The target is aminoglycoside N(6')-acetyltransferase type 1, a bacterial enzyme that inactivates aminoglycoside antibiotics by acetylating them. The binder is a nanobody, a single antibody domain that reaches its target mainly through three loops, CDR1 to CDR3. Residues are numbered sequentially along each chain, not by an antibody scheme.

Target sequence: MSSSFLVRPAERRDLANWAQMRAELWPCSSRQEHLAELEEGSKSTSFRGWVALSDDRCIGFAEAYIRPFANGCDSRPVVFLEGIWVGPDFRRFGVGRALVESVAEWARAQGIYELGSDAELTNTLSQTCHLKWGFEETERVVYYRMKLR

Starting binder sequence: DVQLVESGGGLVQAGGSLRLSCAASGFIFRNENMYWGRQAPGKGREWVSGIGPNKGDTAYASSVKGRFTISRDNAKNTLYLQMNNLKPEDTALYYCVKEPSRRSPKSGFFFLYAYWGQGTQVTVSS

Every structure and every binding outcome described here is computed; none has been measured.

In the starting model, the nanobody sits across a mixed surface. The target's Pro68 and Phe69 form a greasy loop, met by the binder's Asn33, Tyr35 and Ala59, while the binder's Trp47, a framework residue, covers Tyr65, Arg67, Pro68 and Pro77. From CDR3, Phe109, Phe110 and Phe111 gather around the target's Tyr65, with Phe109 also reaching Gly41 and Phe47. Charged and polar contacts ring this core. The binder's Asp57 pairs with the target's Arg76, Arg102 hydrogen-bonds to Tyr143, and Ser107 and Tyr113 both hydrogen-bond to Glu37. Glu46 bonds to a stretch of serines and a threonine, Ser44 to Ser46.

Each variant below is compared with the working design, meaning the best one so far. A swap is carried forward only if the variant takes over that role.

### Variant 1: Ala59 and Ser107

After tryptophan in place of Ala59 and glutamate in place of Ser107, the binder is predicted to bind much more loosely. The working design stays as it was. Ala59, in CDR2, is a small residue lying against the target's Pro68 and Phe69; Ser107, in CDR3, touches Trp26 and hydrogen-bonds to Glu37. The model finds no reliable placement for the variant, so its new contacts can't be read. Glutamate would bring negative charge towards the acidic Glu37, which may hurt, but the two swaps aren't separated.

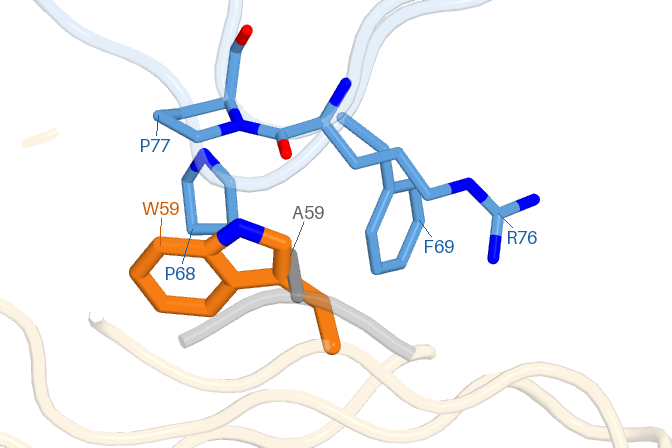
Tryptophan (orange) in place of the binder's Ala59 (gray), with the target's Pro68, Phe69, Arg76 and Pro77 in blue. Only one of the repeated predictions is pictured each time, with dashes for its possible hydrogen bonds; some don't hold up in repeat predictions, and the text doesn't count them.

### Variant 2: Leu112

By the model's reckoning, the variant with asparagine in place of Leu112 is about as good a binder as the working design, which is kept. Leu112, in CDR3, rests on the target's helix residues Glu37 and Glu40. Asparagine only grazes Glu37. Elsewhere, the binder's Glu46 loses its hydrogen bond to Ser44, and Tyr113 no longer packs against Glu37. Leucine's contact is with two charged residues, so it may contribute little to predicted binding.

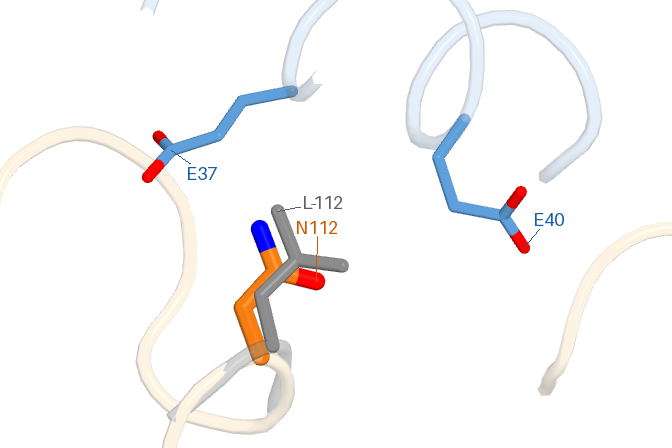
Asparagine in place of the binder's Leu112, with the target's Glu37 and Glu40.

### Variant 3: Ala59 and Phe110

Carrying methionine in place of Ala59 and glutamine in place of Phe110, the binder is predicted to bind much worse than the working design, and neither swap is kept. Ala59 again starts against Pro68 and Phe69, while Phe110, in CDR3, lies on the target's Tyr65 and Arg67. Once more the model offers no trustworthy pose. Glutamine gives up an aromatic surface and methionine adds bulk in CDR2; either could be at fault, and the pair can't tell us which.

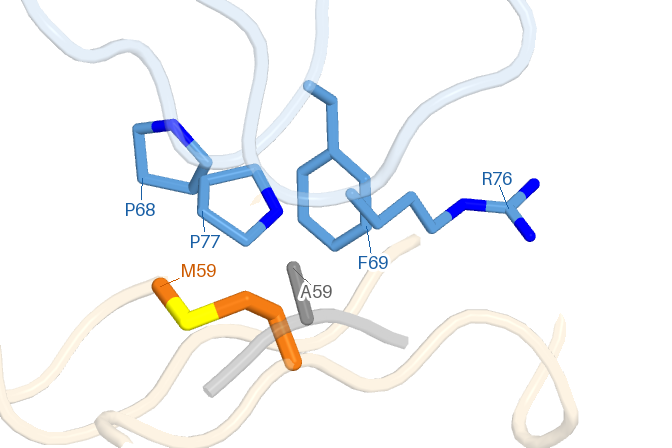
Methionine in place of the binder's Ala59, with the target's Pro68, Phe69, Arg76 and Pro77.

### Variant 4: Phe109

With glycine in place of Phe109, predicted binding comes out about equal to the working design's, so phenylalanine stays. The ring of Phe109, in CDR3, packs against the target's Gly41, Phe47 and Tyr65. Glycine has no side chain to do that, though its backbone makes a hydrogen bond to Glu82. Losing so much greasy contact would usually be costly, and the contacts don't fully explain why it isn't here.

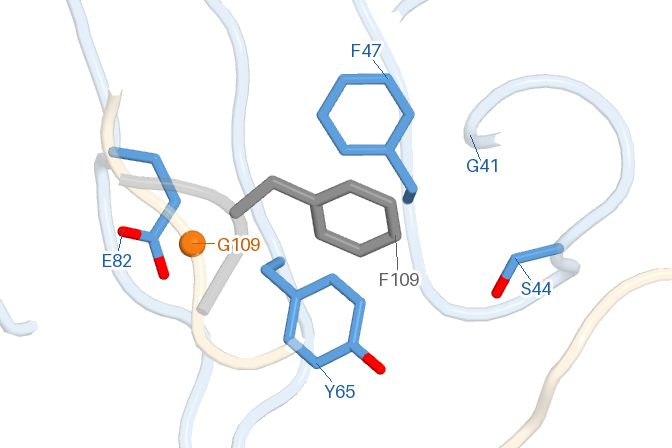
Glycine in place of the binder's Phe109, with the target's Gly41, Ser44, Phe47, Tyr65 and Glu82.

### Variant 5: Thr58 and Arg102

For the variant with tryptophan in place of Thr58 and isoleucine in place of Arg102, we'd expect binding to be on par with the working design's, which remains unchanged. In CDR2, tryptophan brushes the target's Arg76 as lightly as threonine does. In CDR3, Arg102 both packs on Tyr143 and hydrogen-bonds to it; isoleucine keeps only the packing. Some packing by the binder's Asp57, Ser107 and Tyr113 also disappears. The nonpolar contact with Tyr143 may partly stand in for the lost hydrogen bond.

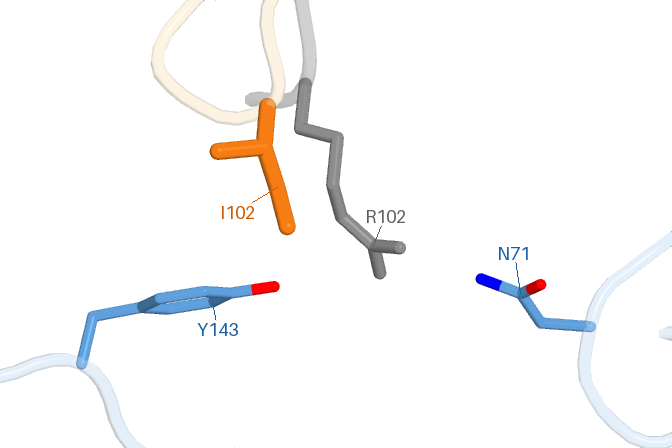
Isoleucine in place of the binder's Arg102, with the target's Asn71 and Tyr143.

### Variant 6: Tyr113

After lysine in place of Tyr113, the binder is predicted to bind more tightly, and this variant becomes the working design. Tyr113, in CDR3, packs on the target's Glu37 and hydrogen-bonds to it. Lysine forms a salt bridge with that same glutamate. Elsewhere, the binder's Lys106 gains a salt bridge with Asp118, and the backbones of the binder's Gly44 and the target's Lys43 hydrogen-bond, while Ser107 loses its packing on Trp26. A positive charge probably suits this acidic spot better than a neutral ring.

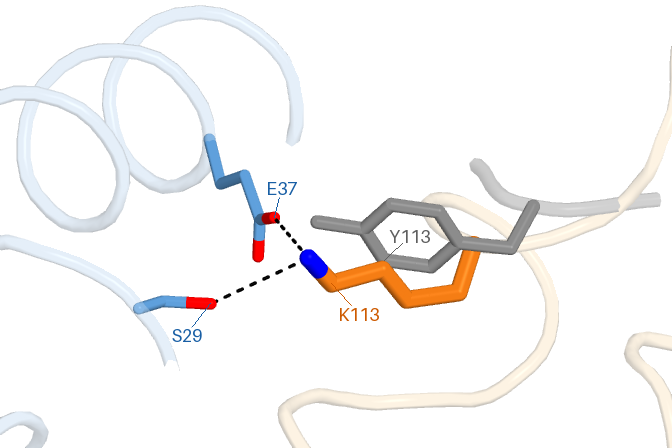
Lysine in place of the binder's Tyr113, with the target's Ser29 and Glu37.

### Variant 7: Phe109 and Phe111

By the model's reckoning, the variant with glycine in place of Phe109 and tryptophan in place of Phe111 is about as good a binder as the working design, so both phenylalanines stay. Gly109 now has only slight contact with its surroundings. Trp111 keeps the packing of Phe111 on the target's Tyr65 and adds a hydrogen bond to it. Nearby, Pro105 packs on Cys28, Lys106 packs on Trp26, and the backbone of Ser107 bonds to Ser29; the Gly44 backbone bond is lost. These gains may offset the missing ring at 109.

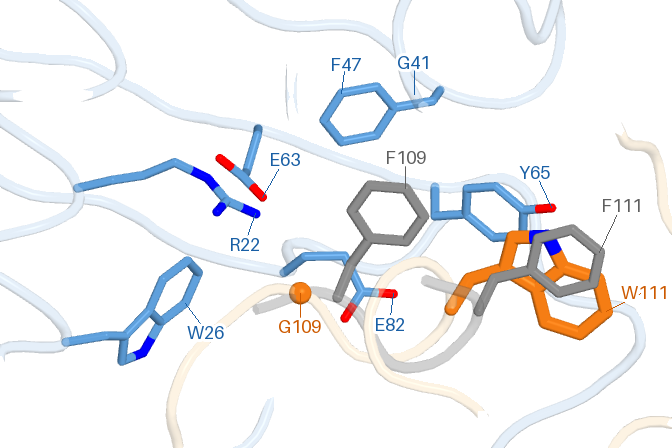
Glycine and tryptophan in place of the binder's Phe109 and Phe111, with the target's Arg22, Trp26, Gly41, Phe47, Glu63, Tyr65 and Glu82.

### Variant 8: Asn33

Carrying tyrosine in place of Asn33, the binder is predicted to bind much like the working design, and asparagine is kept. Both residues, in CDR1, pack on the target's Phe69. The binder's Asp57 shifts its packing from Arg76 to Phe69, and Lys106 loses its salt bridge with Asp118. An aromatic ring facing Phe69 sounds attractive, but any benefit may be cancelled by these losses.

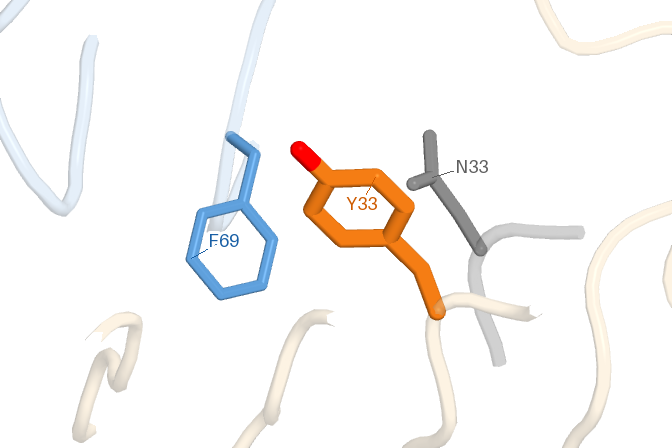
Tyrosine in place of the binder's Asn33, with the target's Phe69.

### Variant 9: Tyr35

With glutamate in place of Tyr35, predicted binding comes out much weaker than for the working design, which stands. Tyr35, in CDR1, lays its ring against the target's Pro68 and Phe69. The model can't place the glutamate variant dependably, so no replacement contacts can be described. A charged side chain is likely a poor match for this greasy pair, and here the swap is alone, so the predicted loss belongs to it.

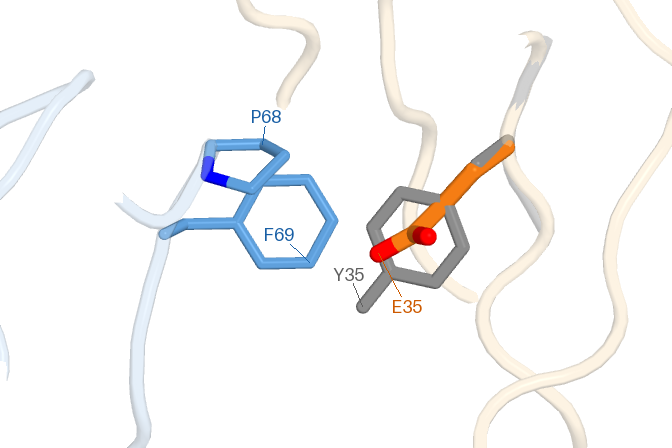
Glutamate in place of the binder's Tyr35, laid onto the earlier design's pose, with the target's Pro68 and Phe69.

### Variant 10: Asp57 and Phe111

For the variant with glutamate in place of both Asp57 and Phe111, we'd expect binding to be much weaker than the working design's, and neither swap is adopted. In CDR2, Asp57 packs on the target's Arg76 and forms a salt bridge with it; Glu57 makes only slight contact there. In CDR3, Glu111 still packs on Tyr65 and hydrogen-bonds to Tyr65 and Ser44. The binder's Glu46 loses contacts with Ser44 and Thr45, and Lys106 loses its link to Asp118. Putting a charge among aromatic residues may be the greater problem, but this variant alone can't show it.

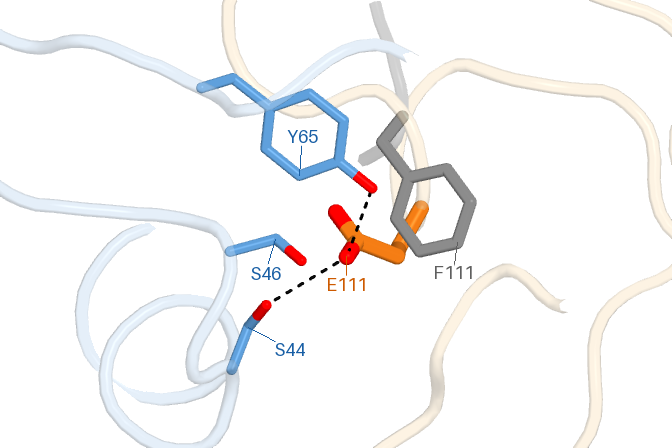
Glutamate in place of the binder's Phe111, with the target's Ser44, Ser46 and Tyr65.

### Variant 11: Tyr35 and Phe109

After histidine in place of Tyr35 and tryptophan in place of Phe109, the binder is predicted to bind much more loosely, and the working design is unchanged. Tyr35 starts on Pro68 and Phe69, and Phe109 on Gly41, Phe47 and Tyr65. Neither new side chain has a pose worth interpreting. Histidine is more polar than tyrosine and may suit the greasy loop less well, yet the larger ring at 109 could also be responsible.

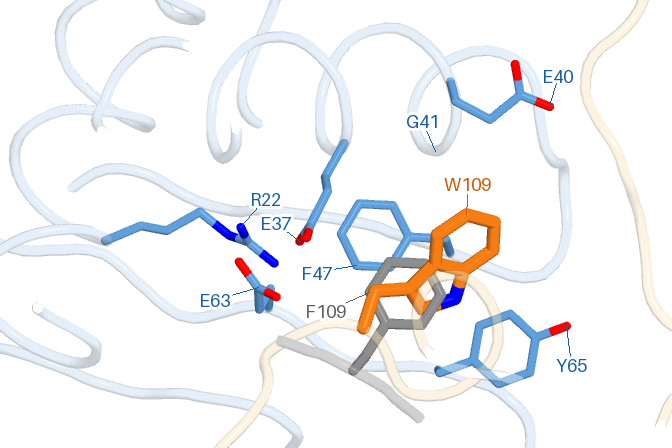
Tryptophan in place of the binder's Phe109, with the target's Arg22, Glu37, Glu40, Gly41, Phe47, Glu63 and Tyr65.

### Variant 12: Asp57 and Phe111

By the model's reckoning, the variant with glutamate in place of Asp57 and tryptophan in place of Phe111 is about as good a binder as the working design, which is retained. Glu57 again touches Phe69 and Arg76 only lightly, without the salt bridge. Trp111 packs on Tyr65 and hydrogen-bonds to it. Because the same change at 57 is tolerated here, Glu111 becomes the likelier culprit in variant 10.

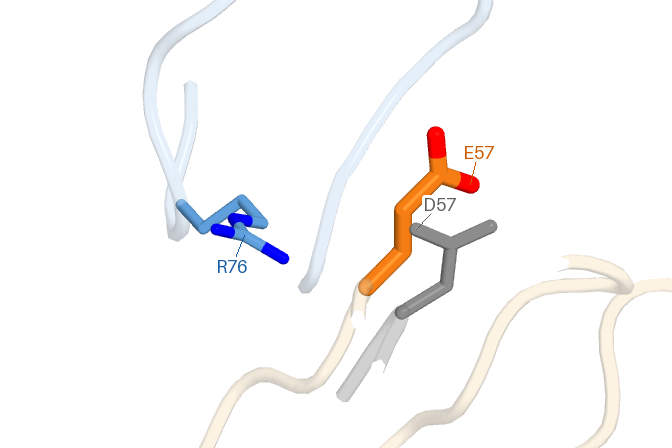
Glutamate in place of the binder's Asp57, with the target's Arg76.

### Variant 13: Phe110

Carrying tryptophan in place of Phe110, the binder is predicted to bind about as well as the working design, and phenylalanine remains. Phe110 packs on the target's Tyr65 and Arg67. Tryptophan keeps Arg67, gives up Tyr65 and hydrogen-bonds to Glu82, while the Gly44 backbone bond to Lys43 is lost. The new hydrogen bond may roughly pay for the lost packing.

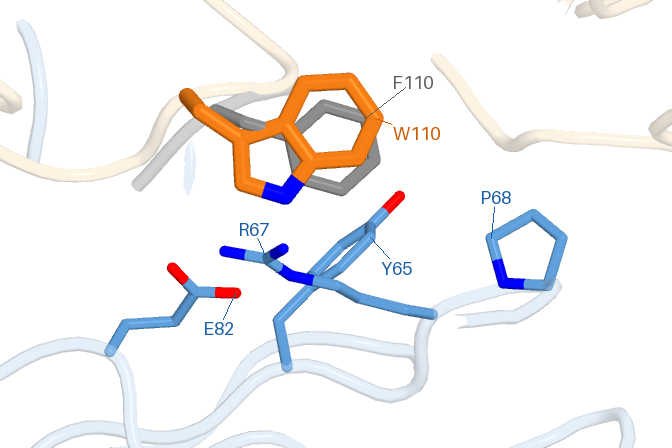
Tryptophan in place of the binder's Phe110, with the target's Tyr65, Arg67, Pro68 and Glu82.

### Variant 14: Gly50 and Gly108

With proline in place of Gly50 and leucine in place of Gly108, predicted binding comes out much weaker than for the working design, so both glycines stay. Gly50, in CDR2, lies close to the target's Phe69; Gly108, in CDR3, lies near Arg22 and Trp26. Neither makes much contact. The variant has no dependable pose. Proline is rigid and glycine flexible, so the backbone may suffer, but leucine's share of the loss is unknown.

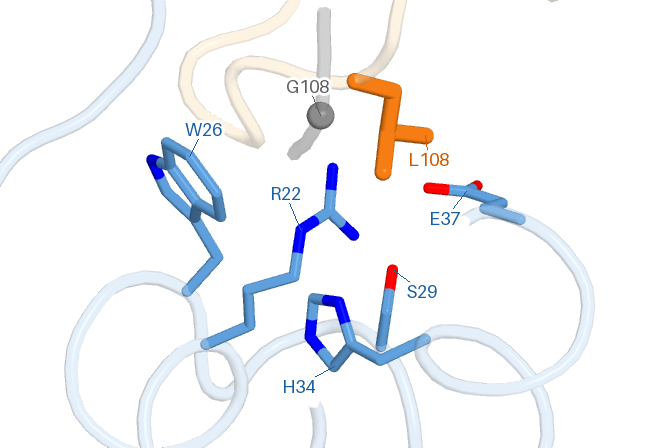
Leucine in place of the binder's Gly108, with the target's Arg22, Trp26, Ser29, His34 and Glu37.

### Variant 15: Ser107

For the variant with tyrosine in place of Ser107, we'd expect binding to be on par with the working design's, and serine is kept. In the working design, Ser107 has only slight contact with the target's Trp26 and Glu37. Tyrosine packs on Trp26 and Cys28, but the Gly44 backbone bond disappears. The extra aromatic contact may simply balance that loss.

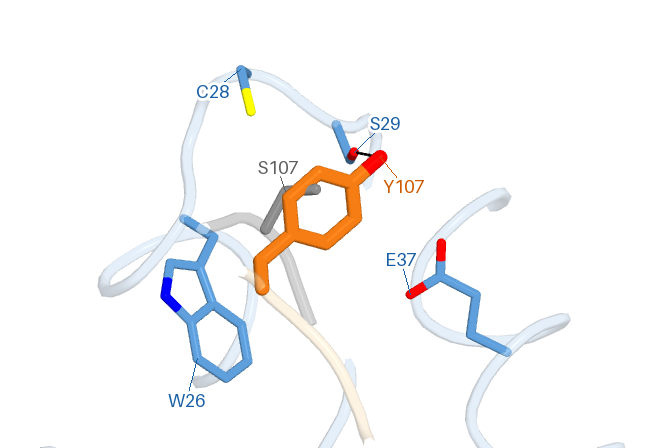
Tyrosine in place of the binder's Ser107, with the target's Trp26, Cys28, Ser29 and Glu37.

### Variant 16: Asp57 and Lys106

After glutamate in place of Asp57 and serine in place of Lys106, the binder is predicted to bind as before, and the working design carries on unaltered. Glu57 loses the salt bridge with the target's Arg76. Ser106, in CDR3, can't replace lysine's salt bridge with Asp118 and merely skims Trp26 and Glu82. The Gly44 backbone bond goes too. The contacts alone would suggest a loss, and they don't explain why none is predicted.

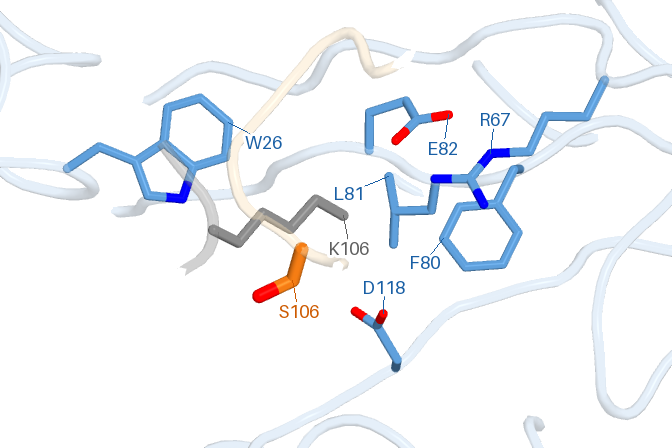
Serine in place of the binder's Lys106, with the target's Trp26, Arg67, Phe80, Leu81, Glu82 and Asp118.

### Variant 17: Gly108

By the model's reckoning, the variant with glutamine in place of Gly108 is about as good a binder as the working design, and glycine stays. Glutamine packs on the target's Trp26, which glycine hardly reaches, while the Gly44 backbone bond is again lost. The added contact may be offset by that loss. A side chain at 108 is therefore not ruled out in itself.

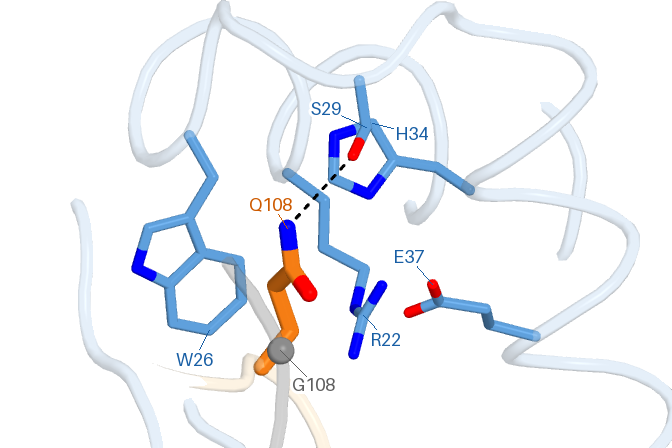
Glutamine in place of the binder's Gly108, with the target's Arg22, Trp26, Ser29, His34 and Glu37.

### Variant 18: Gly52 and Asp57

Carrying lysine in place of Gly52 and glutamate in place of Asp57, the binder is predicted to bind better than the working design and takes its place. Gly52, in CDR2, barely meets the target's Phe69; Lys52 packs against it. Glu57 still packs on Arg76, though the salt bridge is no longer seen. Since glutamate at 57 brought no gain in variants 12 and 16, the new lysine contact may matter more, but Lys52 is never tried alone.

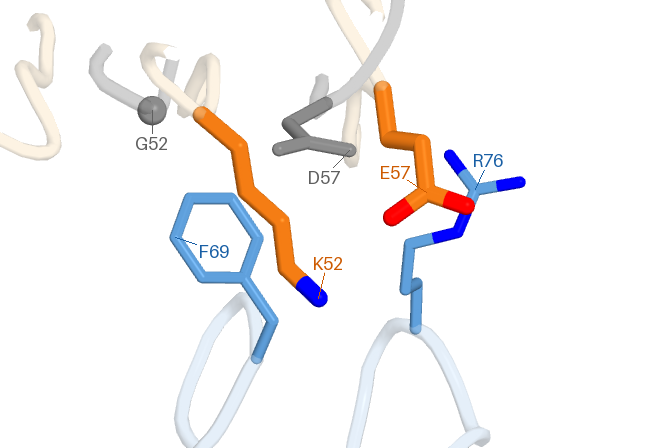
Lysine and glutamate in place of the binder's Gly52 and Asp57, with the target's Phe69 and Arg76.

### The final design

The last variant is the best overall, predicted to bind better than the starting design. It carries Lys52, Glu57 and Lys113.

Final binder sequence: DVQLVESGGGLVQAGGSLRLSCAASGFIFRNENMYWGRQAPGKGREWVSGIKPNKGETAYASSVKGRFTISRDNAKNTLYLQMNNLKPEDTALYYCVKEPSRRSPKSGFFFLKAYWGQGTQVTVSS

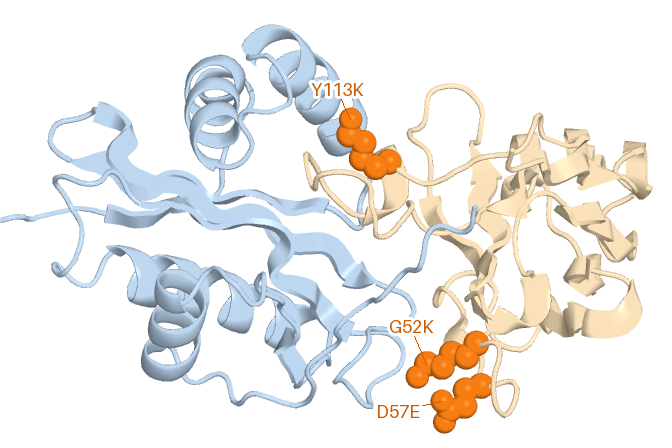
The whole final complex, with the target pale blue, the binder pale orange and the side chains that differ from the start shown as orange spheres.

### What this target wants from a binder

The predictions favor a greasy, aromatic centre with well-placed charge at its edge. Against the target's Pro68 and Phe69, position 35 is the clearest requirement: keep tyrosine and avoid glutamate. Histidine is doubtful, having fared badly only alongside another swap. Keep Ala59 small as the cautious choice, since both larger residues appeared only in pairs predicted to bind much worse. Trp47 spans the centre of the interface but was never varied.

Around Tyr65, positions 110 and 111 accept either phenylalanine or tryptophan. Glutamate at 111 is best avoided, and glutamine at 110 is suspect. Position 109 is more forgiving than its contacts suggest: glycine is tolerated, while tryptophan remains unresolved.

At the edge, lysine at 113 is the best-supported predicted improvement, facing the acidic Glu37. Lysine at 52, beside Phe69, is promising but was tested only with Glu57. Position 57 tolerates either acid near Arg76. The salt bridge from Lys106 to Asp118 looks dispensable, as does the hydrogen bond from Arg102 to Tyr143. Positions 107 and 108 accept tyrosine and glutamine respectively, without predicted gain. Proline at 50 is a risk, though its effect was never isolated.

The broader lesson the predictions favor is that a new contact helps only if it outweighs what the rest of the interface gives up.